Fitting a nanobody to a plant invertase inhibitor

A surface that mixes charged, polar and oily side chains asks several things of a binder at once. The site on this invertase inhibitor, from the plant order Caryophyllales, has aspartates, asparagines and threonines alongside hydrophobic patches. Covering the oily parts can pay, but any polar group buried along the way needs a partner to replace the water it loses.

The target sequence is: MYIISFFVMFSFFLHSSSNATNIIPDTCKEISKDDPDVTYGFCLRALGSNPRNSESKTTLTTIDQLGSISFKLGISKAIATKSRIENLLKDPHTDPRNTRVLKLFLEQYLDALMDLEGGIKALRVKDYLEANNRATSATISALTCKDDRKAKKRIPGLYKENDDFFQLNSISISITNMLFERDHGKMTF

The starting binder, a nanobody of 124 residues, is: QVQLQQSGGGLVQAGGSLRLSCAASGRTSYIKAMGWFRQAPGKEREFVGGIKWSGGSTTYADSVRGRFTISRDDAKATVYLQMNSLKPEDTAVYYCATAANPFLLNFQAQYNIWGQGTQVTVSS

Modelled complex:
Amino acid sequence: MYIISFFVMFSFFLHSSSNATNIIPDTCKEISKDDPDVTYGFCLRALGSNPRNSESKTTLTTIDQLGSISFKLGISKAIATKSRIENLLKDPHTDPRNTRVLKLFLEQYLDALMDLEGGIKALRVKDYLEANNRATSATISALTCKDDRKAKKRIPGLYKENDDFFQLNSISISITNMLFERDHGKMTF
Amino acid sequence: QVQLQQSGGGLVQAGGSLRLSCAASGRTSYIKAMGWFRQAPGKEREFVGGIKWSGGSTTYADSVRGRFTISRDDAKATVYLQMNSLKPEDTAVYYCATAANPFLLNFQAQYNIWGQGTQVTVSS
């Protein structure tokens, strides 16, 4: 029903602009409802960590801006995690049993960075399906990294960073879906 | 890695029923959704229906709504396609697939791992 889809999109925009209210709590409620792999608490901390977004009373943030912010957060996480991996590979005290998994992580994070940079470009031209596909590819990179349970015991911090990276990209997937549905209506199959 | 094994299918008369199965093995804990697609000879692959892994909500193409039902076995990473009131136009190779994201399940590009396909033939 077009009218119902319009009311959902209109209601969402009213929440984002009414009473000068920060849209992050409501957006994170919807994200965590739609994807149980993203906790409400993680979403609040991730999206609220941007100083501009934490100024909720005096700053209005749109869902489009949250989409861009979420991709930038994913890129920043990937760059930091990549640097951590590179430092571990150079450190002569690193357990040599970790070399193979560290090289896998490095390969996957390079691929994910390219995907997320492509996703930001897709957002700029409002190609929300492409942006959604790019964030999905980044989640696949993160899932590929989870395979070695023995390495998780030896480098648990890296796996924690990877879990955070997975959740950030899942946030990007949810927001780009919201943007796609705004432009094309809900999928009613 | 995830692997999909399909079973079921075969020949049935119009009005009959079939159940297809799709069993996932390997690293199944990261499956976000599974979908069913079909491809008739000379046609493009088309969406049949999908199921979100969490909560189990389902979506169907209009051509099968009310006749086909997707369910899953939570203890096994297996989904089923129950096909009732089959018509000759349901004749196709049926594919299951997994998705790494729970959205836009009618888009084939959302699916990263595919089953081998199962022939369903519905005779007049």

Numbering runs sequentially along each chain, not by an antibody scheme. Structures and outcomes here come from computed predictions, not from measurements. Each step mutates the baseline, meaning the best design so far, and is compared with it.

We begin with Q110H in CDR3, the binder's third binding loop, and the calculation strongly favors it. Gln110 hydrogen bonds to target Asn132, whereas histidine bonds to target Asn133 and rests against Thr136. A ring that supplies both polarity and packing may suit this spot. Elsewhere, binder Lys32 gains a hydrogen bond to target Ser170, while binder Tyr60 and Phe107 lose contacts near the target's C-terminus. His110 enters the baseline.

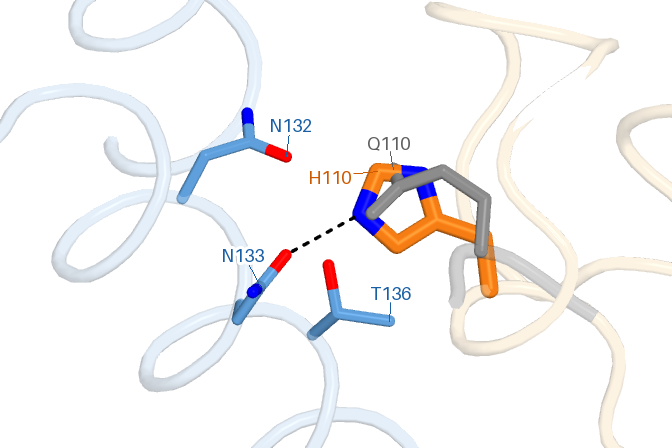
Q110H, with the old side chain in gray, the new one in orange, and target Asn132, Asn133 and Thr136 in blue. In every panel, a dashed line is a polar contact in that particular model; a bond that most other predictions lack is treated as absent in the text.

Next, S29V in CDR1 and N101F in CDR3 are together expected to reduce affinity sharply. Ser29 only grazes target Asp37, but Asn101 hydrogen bonds to target Asn132 and Thr136, which a phenylalanine side chain cannot do. That makes N101F the likelier cause, though the variant has no reliable pose to inspect. Neither mutation is kept.

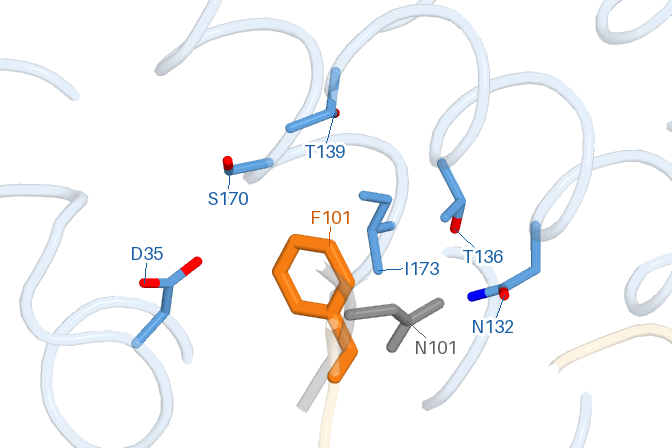
N101F among target residues including Asn132, Thr136 and Ile173.

H110G removes the CDR3 histidine's side chain and is heavily disfavored by the calculation. Glycine loses the hydrogen bond to target Asn133 and hardly reaches Thr136. Binder Ala100 picks up target Ile140, but binder Asn101 slips off target Ile173. The histidine seems to contribute directly, and it stays.

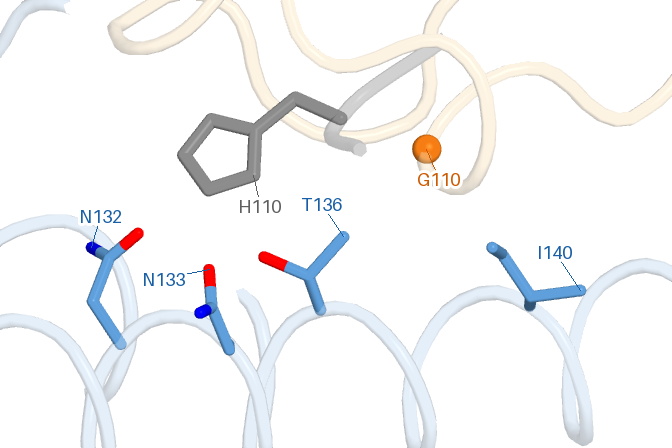
H110G beside target Asn132, Asn133, Thr136 and Ile140.

For Y30D, in CDR1, the expected result is a large drop in affinity. Tyr30 lies against target Leu143 and Lys146, and a short, charged aspartate is probably a poor substitute for its ring, especially near the target's own acidic groups. The variant cannot be placed with confidence, so this remains an inference. The baseline is unchanged.

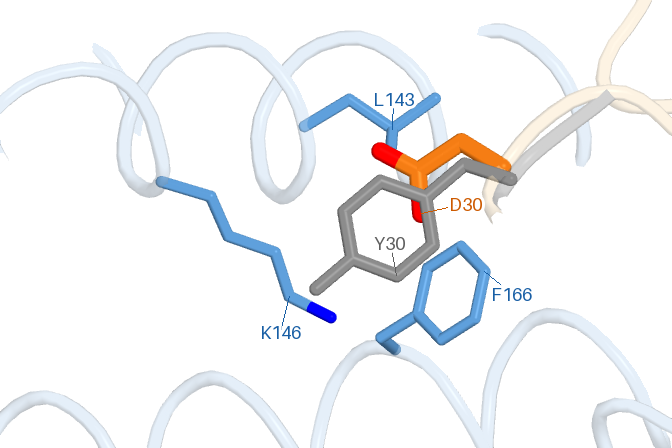
Y30D laid onto the earlier design's pose, with target Leu143, Lys146 and Phe166.

The CDR3 pair L104W and L105A is strongly disfavored. In the baseline, Leu104 touches target Phe180 and Leu105 touches target Phe189. Tryptophan meets target Met187 instead, and alanine finds no lasting partner. The binder also shifts, separating its Lys32 from target Ser170 and its Asn101 from target Ile173. Redistributing bulk in the loop may disturb the wider fit, and both mutations are dropped.

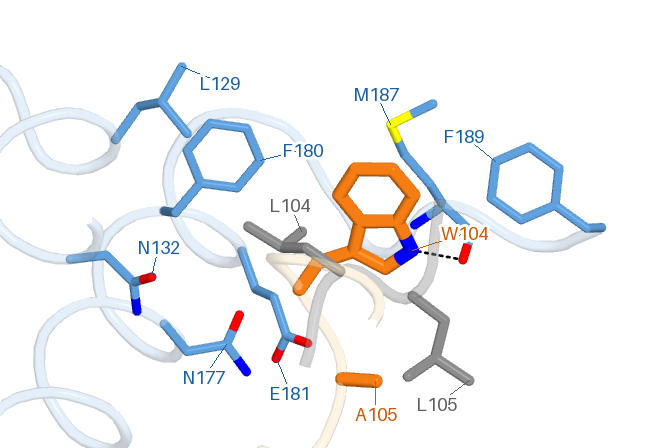
L104W and L105A with target residues including Phe180, Met187 and Phe189.

Combining Y30R in CDR1 with L104G in CDR3 is expected to enhance affinity. Arginine keeps the contact with target Leu143, trades Lys146 for Phe166, and forms a salt bridge to target Asp163. Its long stem and charged tip plausibly suit an oily patch with an acidic edge. Gly104 gives up target Phe180 but makes a backbone-to-backbone hydrogen bond with Met187, and binder Phe47, Ala100 and Phe107 gain packing. The credit cannot be divided, and both mutations join the baseline.

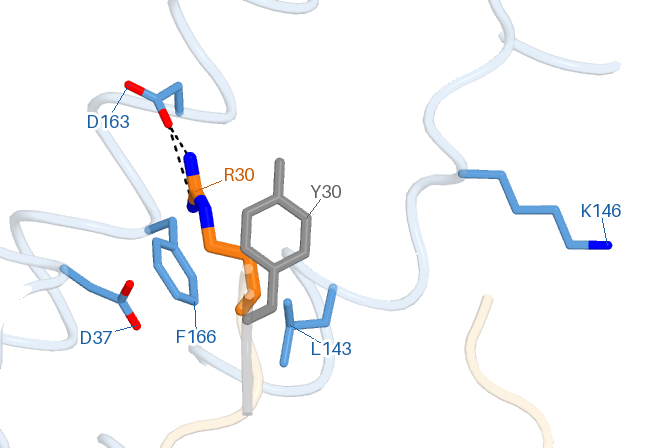
Y30R with target Asp37, Leu143, Lys146, Asp163 and Phe166.

N101H, alone in CDR3, is disfavored by a wide margin. Asn101 hydrogen bonds to target Asn132 and Thr136 while nestling against Ile173. Histidine can also form hydrogen bonds, yet no dependable pose emerges, which suggests that size and geometry matter as well as polarity. The baseline keeps asparagine.

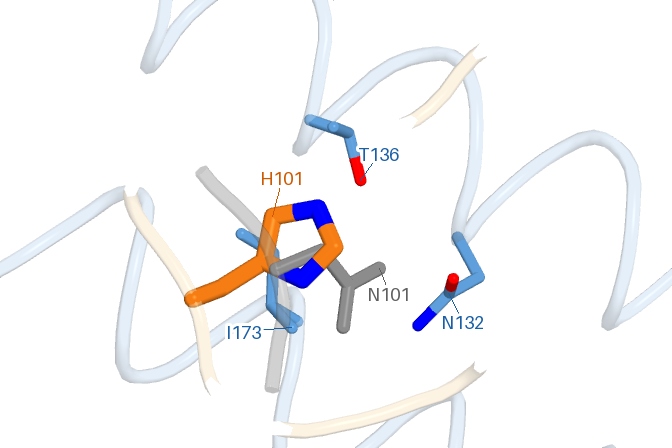
N101H laid onto the earlier design's pose, with target Asn132, Thr136 and Ile173.

The following step makes G104F and F107N in CDR3, and the calculation favors the result. Phe104 exchanges glycine's backbone bond for packing against target Leu129, Asn132 and Phe180. Position 107 leaves target Leu129 and Met187 to hydrogen bond with Asn133, while binder Phe47 loses target Phe189. In effect the loop moves its aromatic ring and adds a polar partner, and either change could help. Both are carried forward.

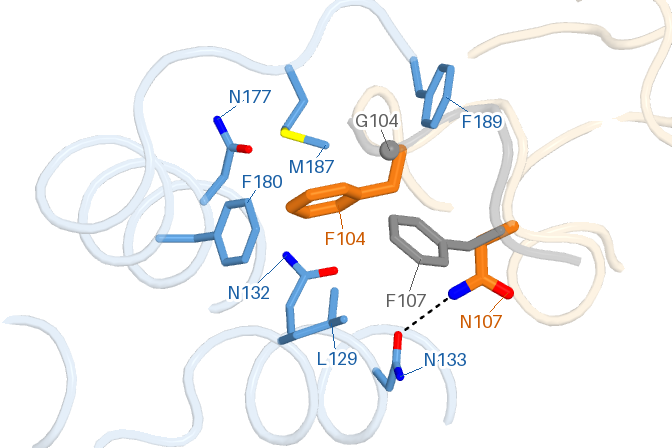
G104F and F107N with target residues including Leu129, Asn132, Asn133 and Phe180.

F104L restores the original residue at this CDR3 position and is expected to reduce affinity. Leucine touches target Met187 in place of Leu129, Asn132 and Phe180. Binder His110 gains a hydrogen bond to target Asn132 and binder Lys32 settles against target Asp37, apparently without making up the loss. This single mutation shows that phenylalanine itself is preferred to leucine here, so Phe104 remains.

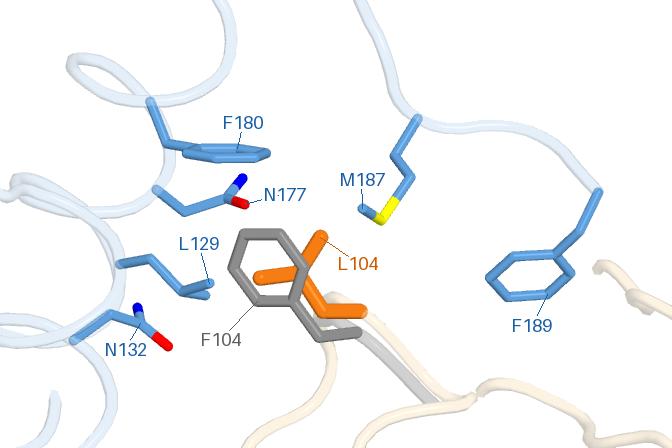
F104L with target residues including Leu129, Asn132, Phe180 and Met187.

With S29R in CDR1 and A100V in CDR3, the design is disfavored. Arg29, like serine, only brushes target Asp37. Valine extends alanine's contact with target Ile140 to Thr139 and Leu143, but binder Lys32 loses its salt bridge to target Asp37 and binder Phe103 leaves target Asp34. Extra bulk may gain local packing at its neighbors' expense. The pair is set aside.

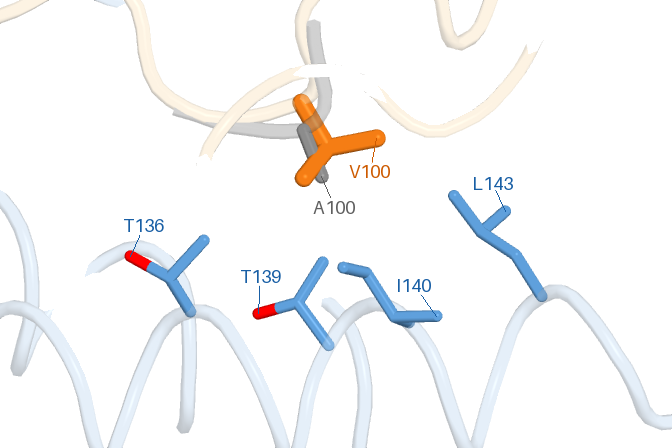
A100V beside target Thr136, Thr139, Ile140 and Leu143.

N101W, in CDR3, is expected to reduce affinity greatly and is not retained. Asparagine's compact amide fits among target Asn132, Thr136 and Ile173, where a much larger indole probably cannot reproduce its hydrogen bonds. As with phenylalanine and histidine, the prediction yields no trustworthy arrangement of the complex.

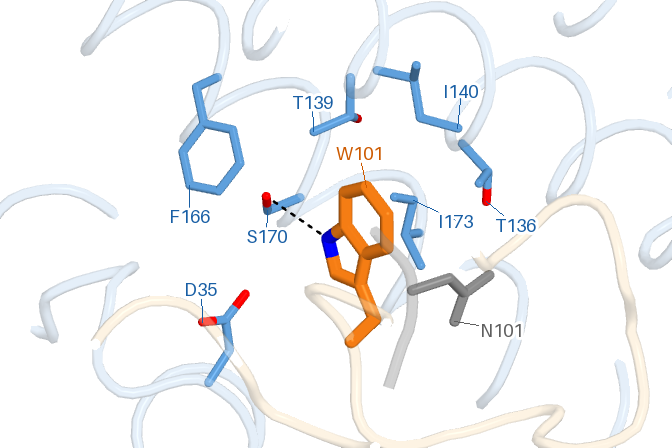
N101W with target residues including Thr136, Ser170 and Ile173.

In CDR1, R30V and K32R together are strongly disfavored. Valine still touches target Leu143 but loses Phe166 and the salt bridge to Asp163. Arg32 preserves lysine's salt bridges to target Asp35 and Asp37, yet lacks its hydrogen bond to Ser170 and its packing on Phe166. Binder Ser54 and Ala100 lose contacts too. Either mutation could be responsible, and the baseline stands.

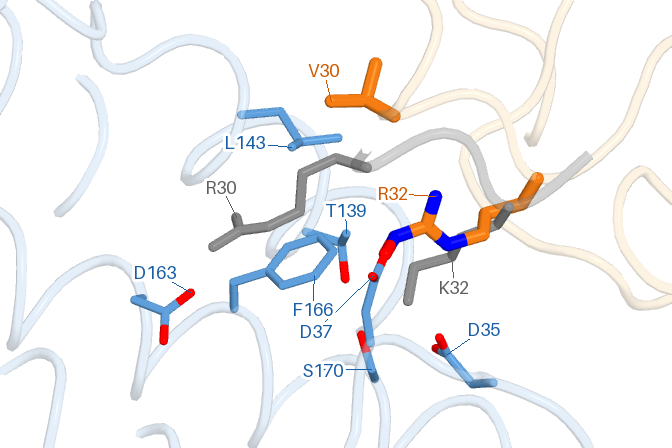
K32R and R30V with target residues including Asp35, Asp37, Asp163 and Phe166.

P102T and L105S, both in CDR3, bring a steep fall in expected affinity and are discarded. Pro102 makes only glancing contact with target Asp34 and Ile173, as Leu105 now does with target Phe189, and the variant's pose is uncertain. The contacts do not explain this result, although proline may help hold the loop in shape.

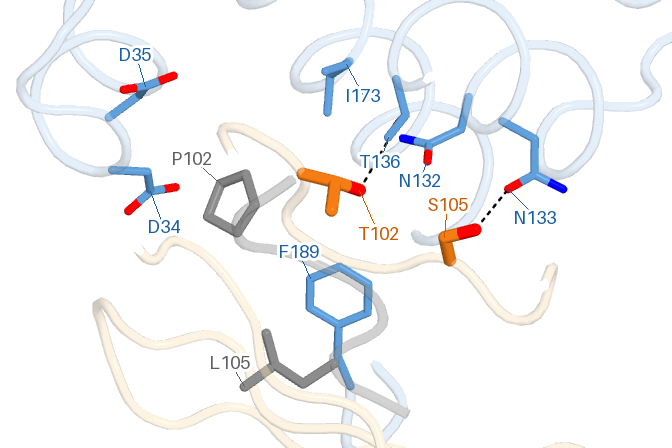
P102T and L105S with target residues including Asp34, Ile173 and Phe189.

R30Y and H110Q return a CDR1 and a CDR3 position to their starting residues, which the calculation heavily disfavors. Tyrosine holds target Leu143 but gives up Phe166 and the Asp163 salt bridge, and binder Ala100 loses target Ile140. Glutamine actually hydrogen bonds more widely than histidine, reaching target Asn132 and Thr136 as well as Asn133. A richer network evidently does not guarantee a better prediction. Arg30 and His110 stay.

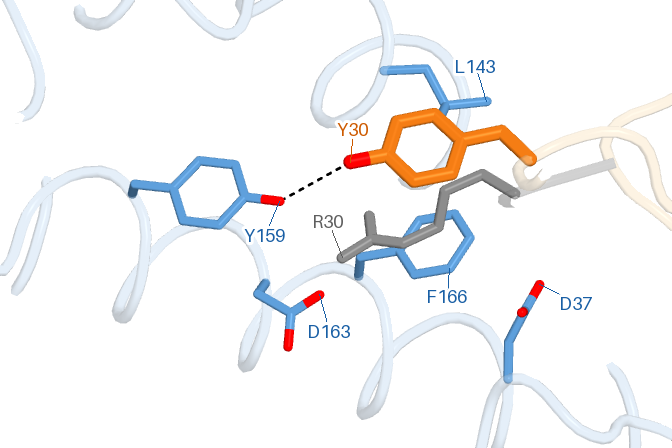
R30Y with target residues including Leu143, Asp163 and Phe166.

Pairing T59V in CDR2 with L105F in CDR3 leaves expected affinity about the same. Valine retains threonine's contact with target Phe189 but not Thr188. Phe105 has no consistent partner where leucine had only a marginal one, and binder Phe104 adds target Met187. These look like minor exchanges along the target's tail, and the baseline does not change.

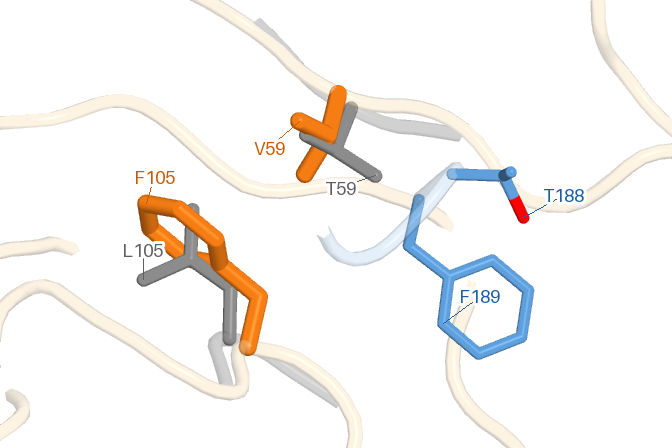
T59V and L105F with target Thr188 and Phe189.

The CDR3 mutations P102E and F104W are strongly disfavored as a pair. Tryptophan keeps phenylalanine's partners and adds target Asn177 and Met187, while binder Phe47 regains target Phe189. Glutamate, however, replaces a lightly touching proline with a negative charge near target Asp35. Repulsion or a looser loop may outweigh the added packing, though tryptophan could also be at fault. Neither is adopted.

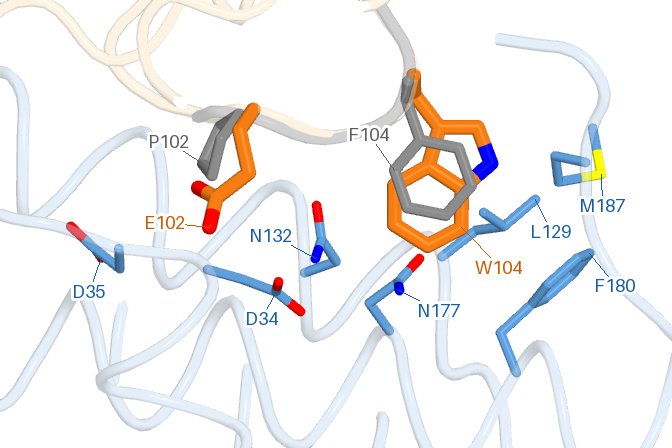
F104W and P102E with target residues including Asp35, Leu129, Phe180 and Met187.

N101T, in CDR3, is expected to reduce affinity substantially. Threonine still sits against target Thr136 and Ile173 but lacks asparagine's hydrogen bonds to Asn132 and Thr136. Binder Arg30, Phe103 and Asn107 also lose contacts. Since a small polar residue fares badly just as the rings do, the position probably depends on the amide's particular reach and bonding pattern. Asn101 is retained.

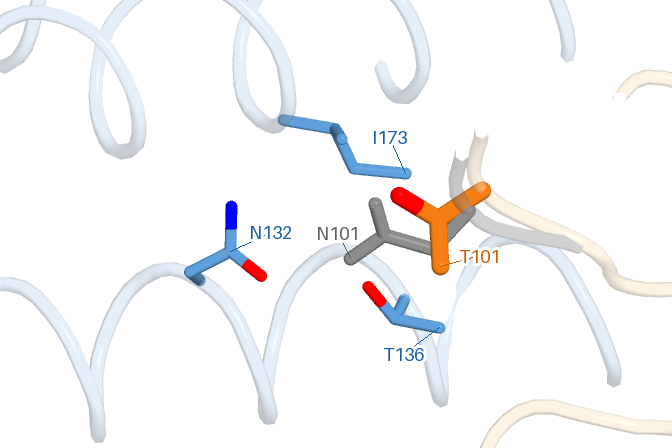
N101T beside target Asn132, Thr136 and Ile173.

The best design overall carries Y30R, L104F, F107N and Q110H. The calculation favors it far above the start, and its interface is predicted with confidence.

Its sequence is: QVQLQQSGGGLVQAGGSLRLSCAASGRTSRIKAMGWFRQAPGKEREFVGGIKWSGGSTTYADSVRGRFTISRDDAKATVYLQMNSLKPEDTAVYYCATAANPFFLNNQAHYNIWGQGTQVTVSS

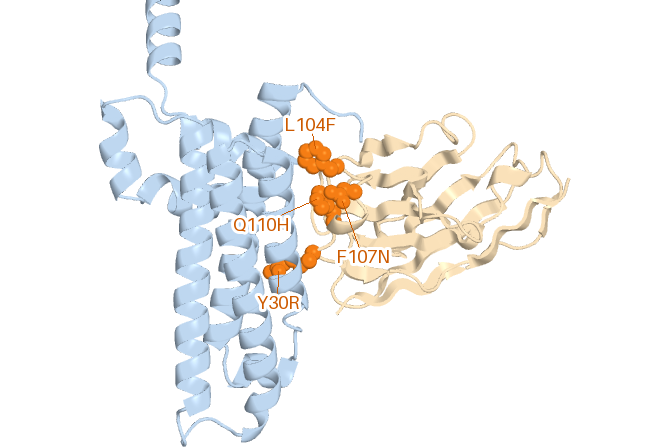
The final complex, with the target in pale blue, the binder in pale orange, and side chains that differ from the start as orange spheres.

Against this target, the predictions favor a positively charged CDR1 facing the aspartates. Binder Arg27 pairs with target Asp147 and Asp163, though it is never varied. Binder Arg30 combines a salt bridge to target Asp163 with hydrophobic packing, and binder Lys32 reaches target Asp35, Asp37 and Ser170.

In CDR3, they favor closely fitted polar groups: Asn101 and His110, with less direct evidence for Asn107, facing target Asn132, Asn133 and Thr136. Aromatic rings cover the adjoining surface, with the unvaried binder Phe103 over target Ile173, and binder Phe104 on target Leu129 and Phe180. A small Ala100 and a rigid Pro102 also seem worth keeping in the binder, although both are changed only alongside other mutations.

The predictions argue against replacing binder Asn101, stripping the side chain from position 110, or putting acidic residues at position 30 and probably 102. Added bulk and extra hydrogen bonds appear worthwhile only when the rest of the interface can accommodate them.